Designing a minibinder against a PaaI family thioesterase

How does one protein hold on to the exposed β-sheet of another? At this site on a PaaI family thioesterase from Alphaproteobacteria, acidic and basic side chains lie among nonpolar ones. A binder must fit that mixed surface while making up for the water it strips from polar groups.

The target sequence is: MKHPANERPVATLEIMKQVVKQSPFCGHIGADVTACADGFAEVKLPFDATLAQHHGFLHGGLIGFLADTAMSWAAASVAGDVLTSEFRVHLLAPGRGETFFGRGHVIKAGRRQIVTRADVIAVRDGAEKLIATGTGTIMPVNIEGQS

The starting minibinder, 94 residues long, is: GDDDDDDDDDDPDSFRYENTLALALSVEIGGQVYSARLYRNKRTDAAGNSDVRYVFSFSPTPASPSSPPVDDADAAAVYAEFEAEAEAYIAANQ

Modelled complex:
């Protein structure tokens, strides 16, 4: 038996790639989506010297961007349109790497809020290192054609 | 009451998620690193019933014309081989 389960589409990788392609900010920094489904999302950010803070490491604000975006897109993959209520990120190591990932995971999706976590990963010389971890609360919004 | 049957965390519409890395492949060809990952997502509803879904991640992504140009045949070969291995994994684990 098949139903259109509801009329609120969830975010998919295909949808998020169009969002990213049309985002001036993502285009400016080089961010891309590499996964978005079933309560998981992955954001990729290649390193570029223009993204560095004054010691040559990835700017801490972009580490925060990777965490928040991964959490929000993971939540969108199960709930459709969402807004971030709050998040917190703990920086564990300097942002040293050739490429960075934000990996966002839904922990629990309820009717009114979605609890998430994210890890930010640096890749250097083919090896992954956890450089930040965080949690966040993401709120579904009812947006069937309007918000 | 639309929410008063909920003591704490037993919202009948809630889901819990567990995501784990199931398979990964990384190959360097001509200075370009190709990466493929398969994540296993276990979703559990409020009654305790679970199902498993699988999510692929590819880097560089095959669906983006803005990805760095690398030999498309190399990406196609690497990702197709990984998808075949993933299909076998999924069949053996469901």

All structures and effects described here come from comparing computer predictions, and none is measured. Each mutant carries two mutations in the binder and is judged against the incumbent, the best design so far, from which it is made.

Q: What do D13E and R53E do to the starting design?

A: Predicted affinity falls, and the incumbent stays. Binder Asp13, in a loop, rests against target Arg111, while binder Arg53, on the third strand, forms a salt bridge with target Asp38. The mutant cannot be placed reliably on the target. Glutamate at position 53 would face a like charge, a plausible cause, though the two mutations are not tested separately.

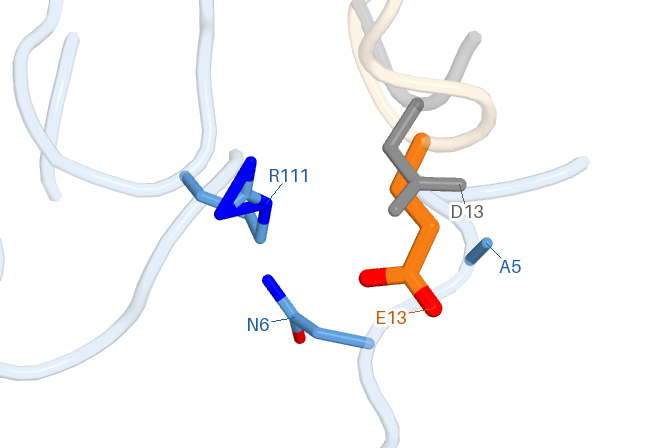
D13E near target Ala5, Asn6 and Arg111, with the old side chain in gray, the new one in orange and target residues in blue. These views use one predicted model apiece and draw its polar contacts as dashes; only those that persist from model to model count as bonds in the text.

Q: How does the binder respond to D2E and V55M?

A: It is predicted to bind about as tightly as before, so neither is kept. Binder position 2 has no lasting contact with either side chain. On the third strand, binder Val55 touches target Ala37, and the longer methionine also reaches target Ala35 and Phe40. Binder Asn41 gains contact with target Asp38, but these extra contacts bring no clear benefit.

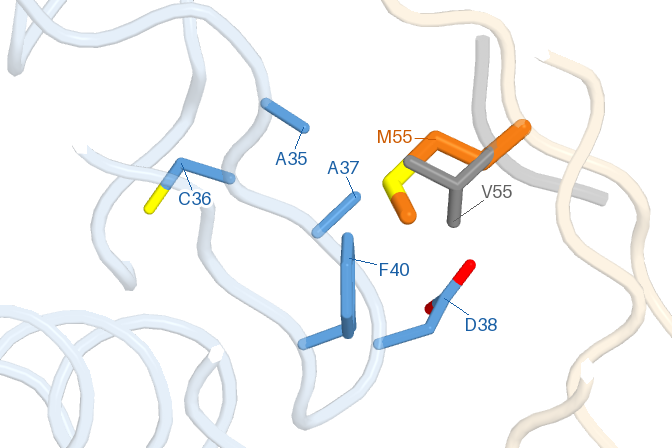
V55M with target Ala35, Ala37, Asp38 and Phe40.

Q: What happens with the loop mutations D11L and A63D?

A: Predicted affinity hardly moves, and the incumbent stands. Leucine gives up the salt bridge and hydrogen bond between binder Asp11 and target Arg111. Binder Asp63 grazes target Lys17, against which binder Thr61 no longer packs, while binder Ser64 and Pro65 pick up target Asp32. Either gains offset losses or these contacts matter little.

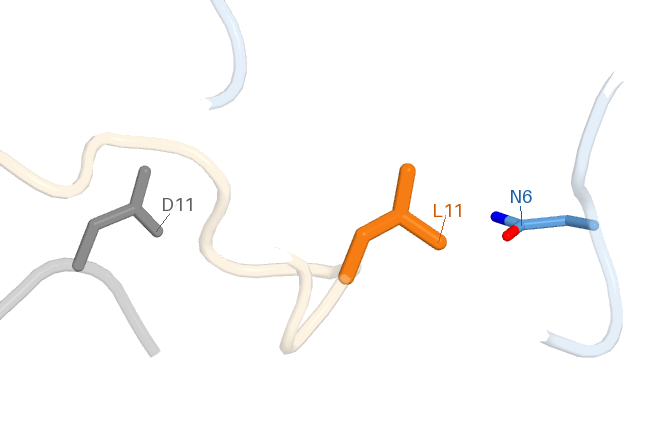
D11L near target Asn6, with the old binder laid onto the new pose.

Q: What is the effect of D9S with R53W?

A: The pair is predicted to weaken binding greatly and is discarded. Binder Asp9 only brushes target Lys108, whereas binder Arg53 pairs with target Asp38. No dependable pose emerges for the mutant. Replacing a salt-bridging arginine with a bulky, neutral ring seems the likelier cause.

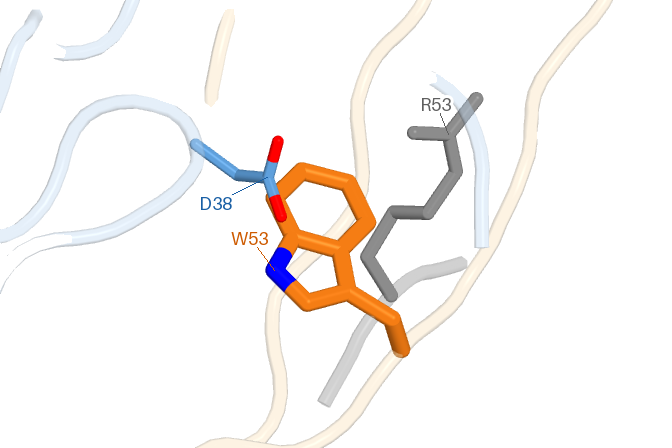
R53W beside target Asp38.

Q: How does a mutant with Y17E and R53D fare?

A: It is predicted to bind far more weakly, leaving the starting design in place. On the first strand, binder Tyr17 lies against target Val78 and Val106 and shares a backbone hydrogen bond with target Ile107. The mutant's placement is uncertain, but both mutations look unfavorable: one brings a charge to a nonpolar patch, and the other sets an acid opposite target Asp38.

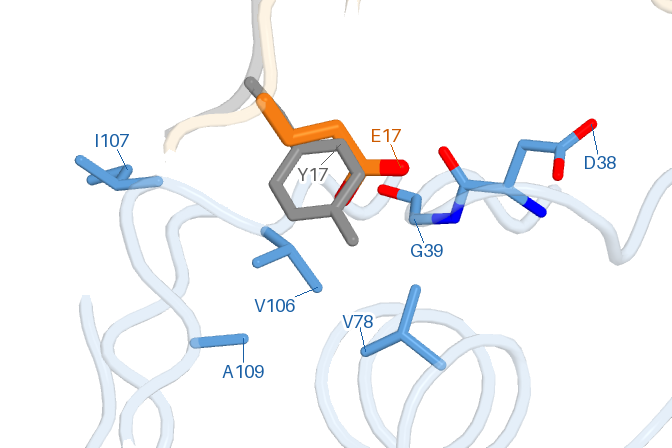
Y17E near target Val78, Val106 and Ile107, with the mutant laid onto the earlier design's pose.

Q: What comes of R16W and P60A?

A: Predicted affinity rises sharply, and this mutant becomes the incumbent. On the first strand, binder Arg16 sits against the similarly charged target Lys108, and tryptophan keeps the contact without the charge. On the third strand, binder Pro60 scarcely reaches target Lys44, whereas Ala60 hydrogen-bonds to it through the backbone.

The pose also shifts: binder Thr61 leaves target Lys17 and meets target Thr99, and binder Ser59 loses its hydrogen bond to target Lys44. Relief of repulsion could help, as could freeing a strand from proline's constrained backbone. This comparison cannot divide the credit.

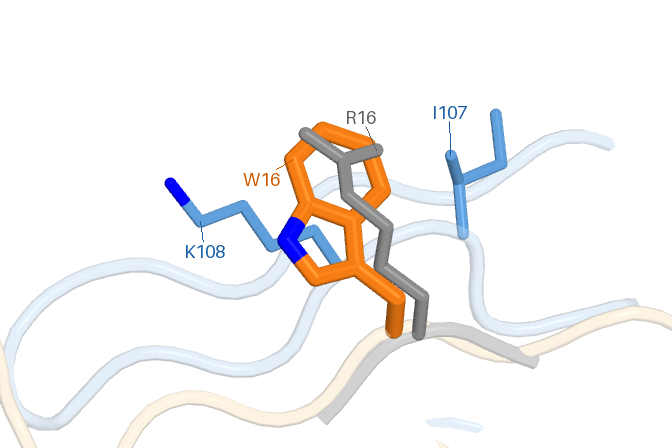
R16W with target Ile107 and Lys108.

Q: What do D5L and F56W do to this incumbent?

A: They leave predicted affinity about level and are not retained. Binder Asp5 makes a glancing loop contact with target Arg112 that leucine lacks. At binder position 56, on the third strand, either aromatic residue only skims target Thr34 and Ala35. New contacts from binder Tyr39 to target His105 and binder Val55 to target Asp38 make no evident difference.

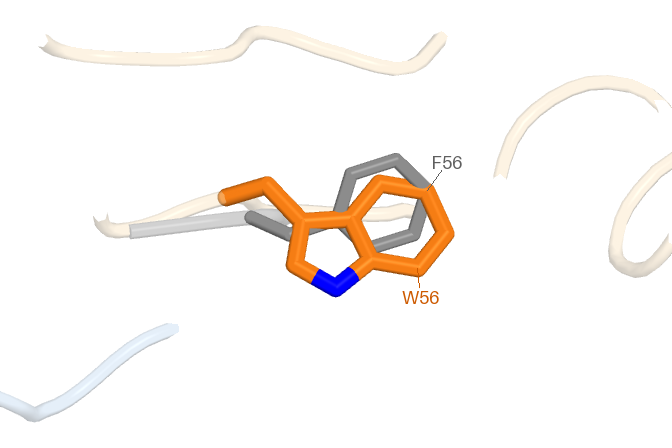
F56W, with no target residue close enough to be drawn.

Q: What if W16R is combined with V55I?

A: Predicted binding is much the same, so the incumbent remains. Binder Arg16 again sits near the positive charge of target Lys108. Binder Ile55 keeps valine's contacts with target Ala37 and Phe40 and adds target Asp38. Hydrogen bonds also appear from the backbone of binder Asp8 to target Lys108 and from binder Tyr39 to target Arg103. Unless these additions mask a loss, tryptophan is dispensable, which suggests that P60A supplies much of the earlier gain.

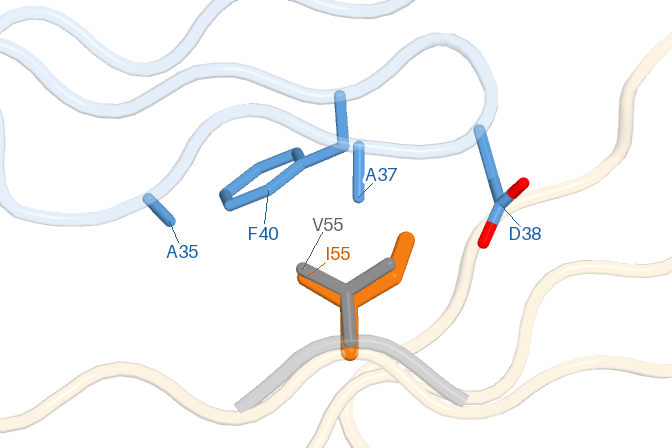
V55I with target Ala35, Ala37, Asp38 and Phe40.

Q: How do Y39L and R53I affect binding?

A: Predicted affinity falls steeply, and both are dropped. On the second strand, binder Leu39 touches target Phe40 as tyrosine does. Binder Ile53 still meets target Asp38 but cannot form arginine's salt bridge. A nonpolar group against that carboxylate may be costly, and losing the aromatic ring at position 39 may contribute.

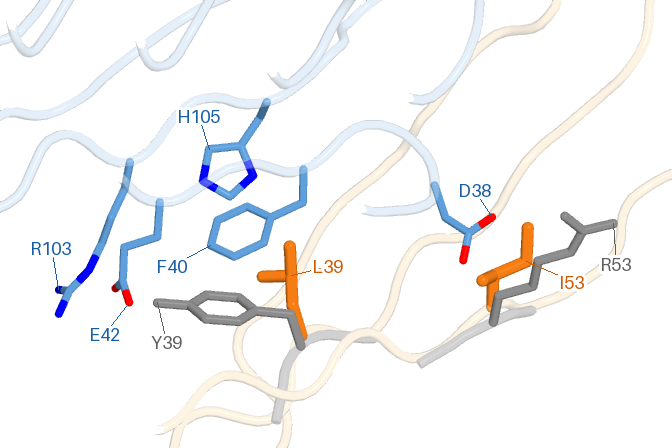
Y39L and R53I with target Asp38, Phe40, Arg103 and His105.

Q: What follows from W16Q and Y39E?

A: The mutant is predicted to bind about as well as the incumbent and does not replace it. Binder Gln16 only grazes target Ile107 and Lys108, giving up tryptophan's packing on the lysine. Binder Glu39 preserves contact with target Phe40 and adds a hydrogen bond to target His105. Apparently neither position strictly needs an aromatic ring.

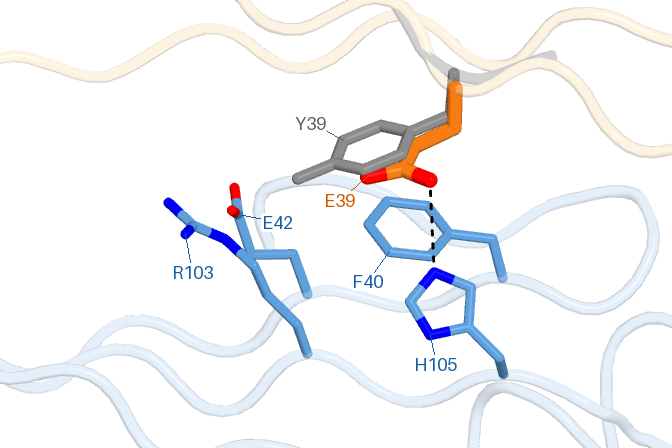
Y39E with target Phe40, Glu42, Arg103 and His105.

Q: What happens with N19L and A75E?

A: This mutant is predicted to bind more tightly and takes over as the incumbent. On the first strand, binder Asn19 hydrogen-bonds to target His105. Leucine forfeits that bond but lies against both target His105 and Phe40, and binder Pro62 gains contact with target Glu98. Binder position 75, in the helix, has no stable target contact before or after, so nonpolar packing against the two rings is the likelier explanation.

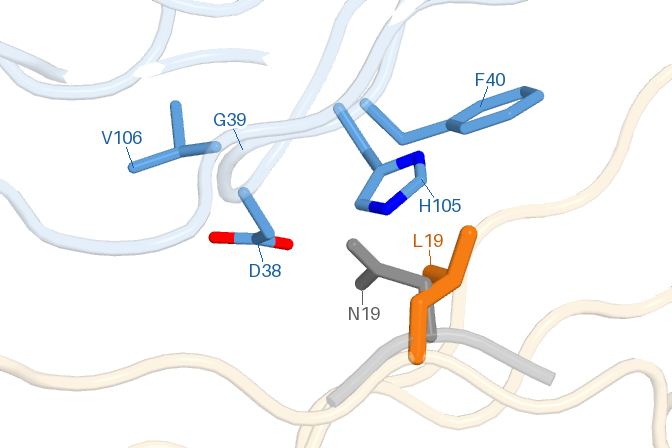
N19L with target Phe40, His105 and Val106.

Q: What is the result of W16R together with L19N?

A: They are predicted to weaken binding, so the incumbent keeps Trp16 and Leu19. Binder Asn19 regains its hydrogen bond to target His105 but loses target Phe40, and binder Pro62 leaves target Glu98. Binder Arg16 again faces target Lys108, which bonds to the backbone of binder Asp8. Because W16R is tolerated in an earlier mutant and binder Glu75 is still present, the result points to the value of leucine at position 19.

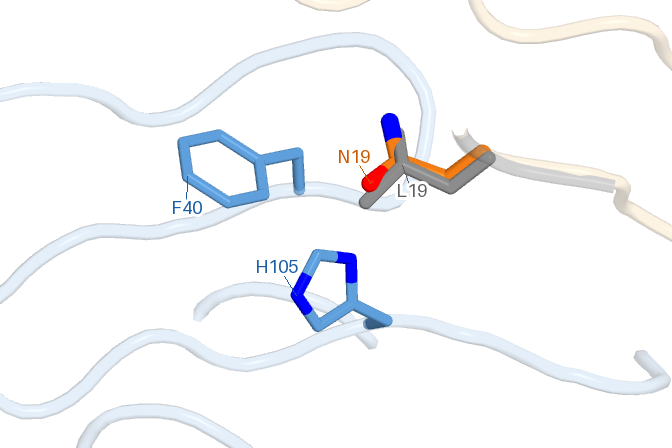
L19N with target Phe40 and His105.

Q: How does the binder respond to R43H and Y54F?

A: It is predicted to bind much more weakly, and the mutant is set aside. On the second strand, binder Arg43 lightly touches target His3, whereas histidine packs against and hydrogen-bonds to target Asp38. On the third, binder Phe54 loses tyrosine's faint contact with that aspartate. Binder Asn41 and Val55 also gain contacts with it, and binder Asp13 forms a salt bridge with target Arg111. These contacts do not explain the large loss.

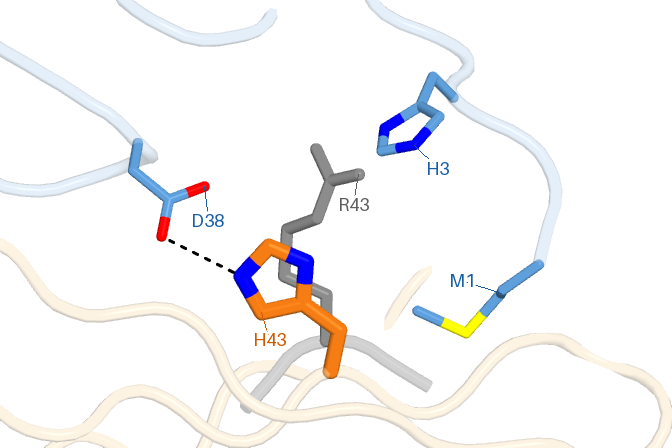
R43H with target Met1, His3 and Asp38.

Q: What do V55I and S57D do on the third strand?

A: Predicted affinity is essentially unchanged, and neither is carried forward. Binder Ile55 again adds contact with target Asp38. Binder Ser57 is only just in reach of the target, while aspartate presses against target Ala35 and Glu42, where repulsion may cancel the benefit of closer packing. Binder Asp11 also stops packing against target Arg111.

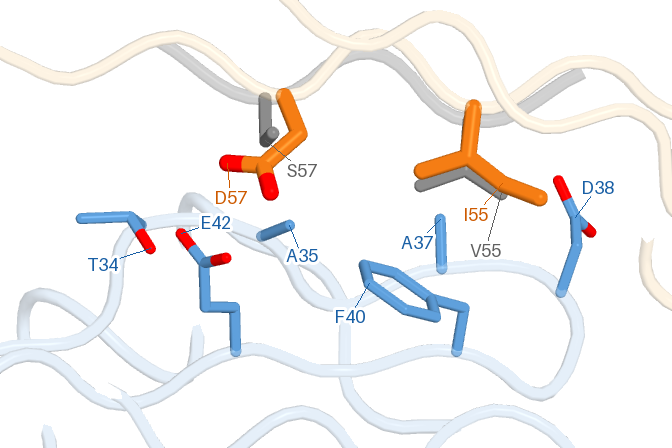
V55I and S57D with target Ala35, Ala37, Asp38, Phe40 and Glu42.

Q: What comes of N41S and R53H?

A: Predicted affinity holds roughly steady, and the incumbent stays. On the second strand, binder Ser41 preserves asparagine's hydrogen bond to the backbone of target Asp38 and also packs against that residue. Binder His53 touches the same aspartate, as does Arg53, which has no salt bridge in this incumbent. Packing is lost between binder Asp11 and target Arg111, and between binder Tyr17 and target Ile107. Histidine may be tolerated because, like arginine, it offers the carboxylate a polar, nonacidic neighbor.

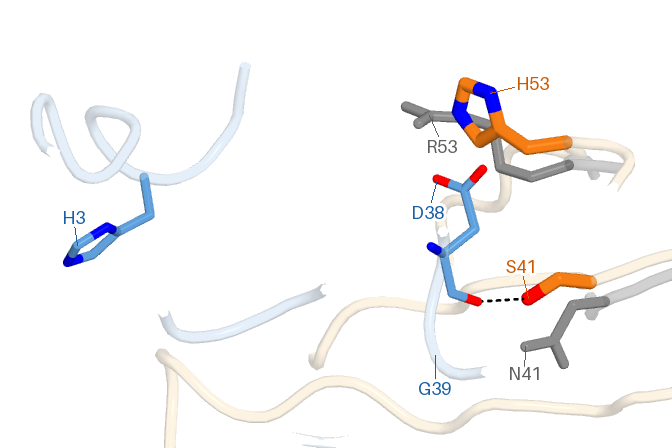
N41S and R53H with target His3, Asp38 and Gly39.

The best design overall carries R16W, N19L, P60A and A75E. Its interface is modelled with confidence, and it is predicted to bind far more tightly than the starting design.

Its sequence is: GDDDDDDDDDDPDSFWYELTLALALSVEIGGQVYSARLYRNKRTDAAGNSDVRYVFSFSATPASPSSPPVDDADEAAVYAEFEAEAEAYIAANQ

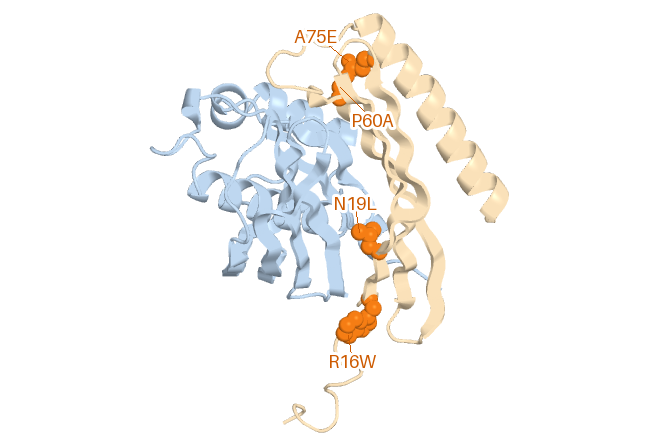
The whole final complex, with the target in pale blue, the binder in pale orange and side chains that differ from the start as orange spheres.

What this target wants, as the predictions have it, begins with strand pairing: the backbones of binder Phe15 and Tyr17 bond to those of target Ala109 and Ile107. Alongside that pairing, they favor nonpolar packing, with binder Tyr17 covering target Val78 and Val106 and binder Leu19 lying against target Phe40 and His105. At binder position 60 they appear to prefer alanine to proline, with a backbone hydrogen bond to target Lys44.

Opposite target Asp38, the predictions favor arginine or histidine at binder position 53 and accept a small hydrogen-bonding residue, asparagine or serine, at 41. There is more freedom at binder position 16, where tryptophan, arginine and glutamine all serve, and at 55, where valine, isoleucine and methionine do. Binder position 39 accepts tyrosine or glutamate beside target Phe40.

The predictions argue against acidic or bulky nonpolar residues at binder position 53, an acid at 17, and the combination of R43H with Y54F, although each warning rests on paired mutations. They favor side chains that suit the local chemistry, since extra contacts alone often leave predicted affinity no higher.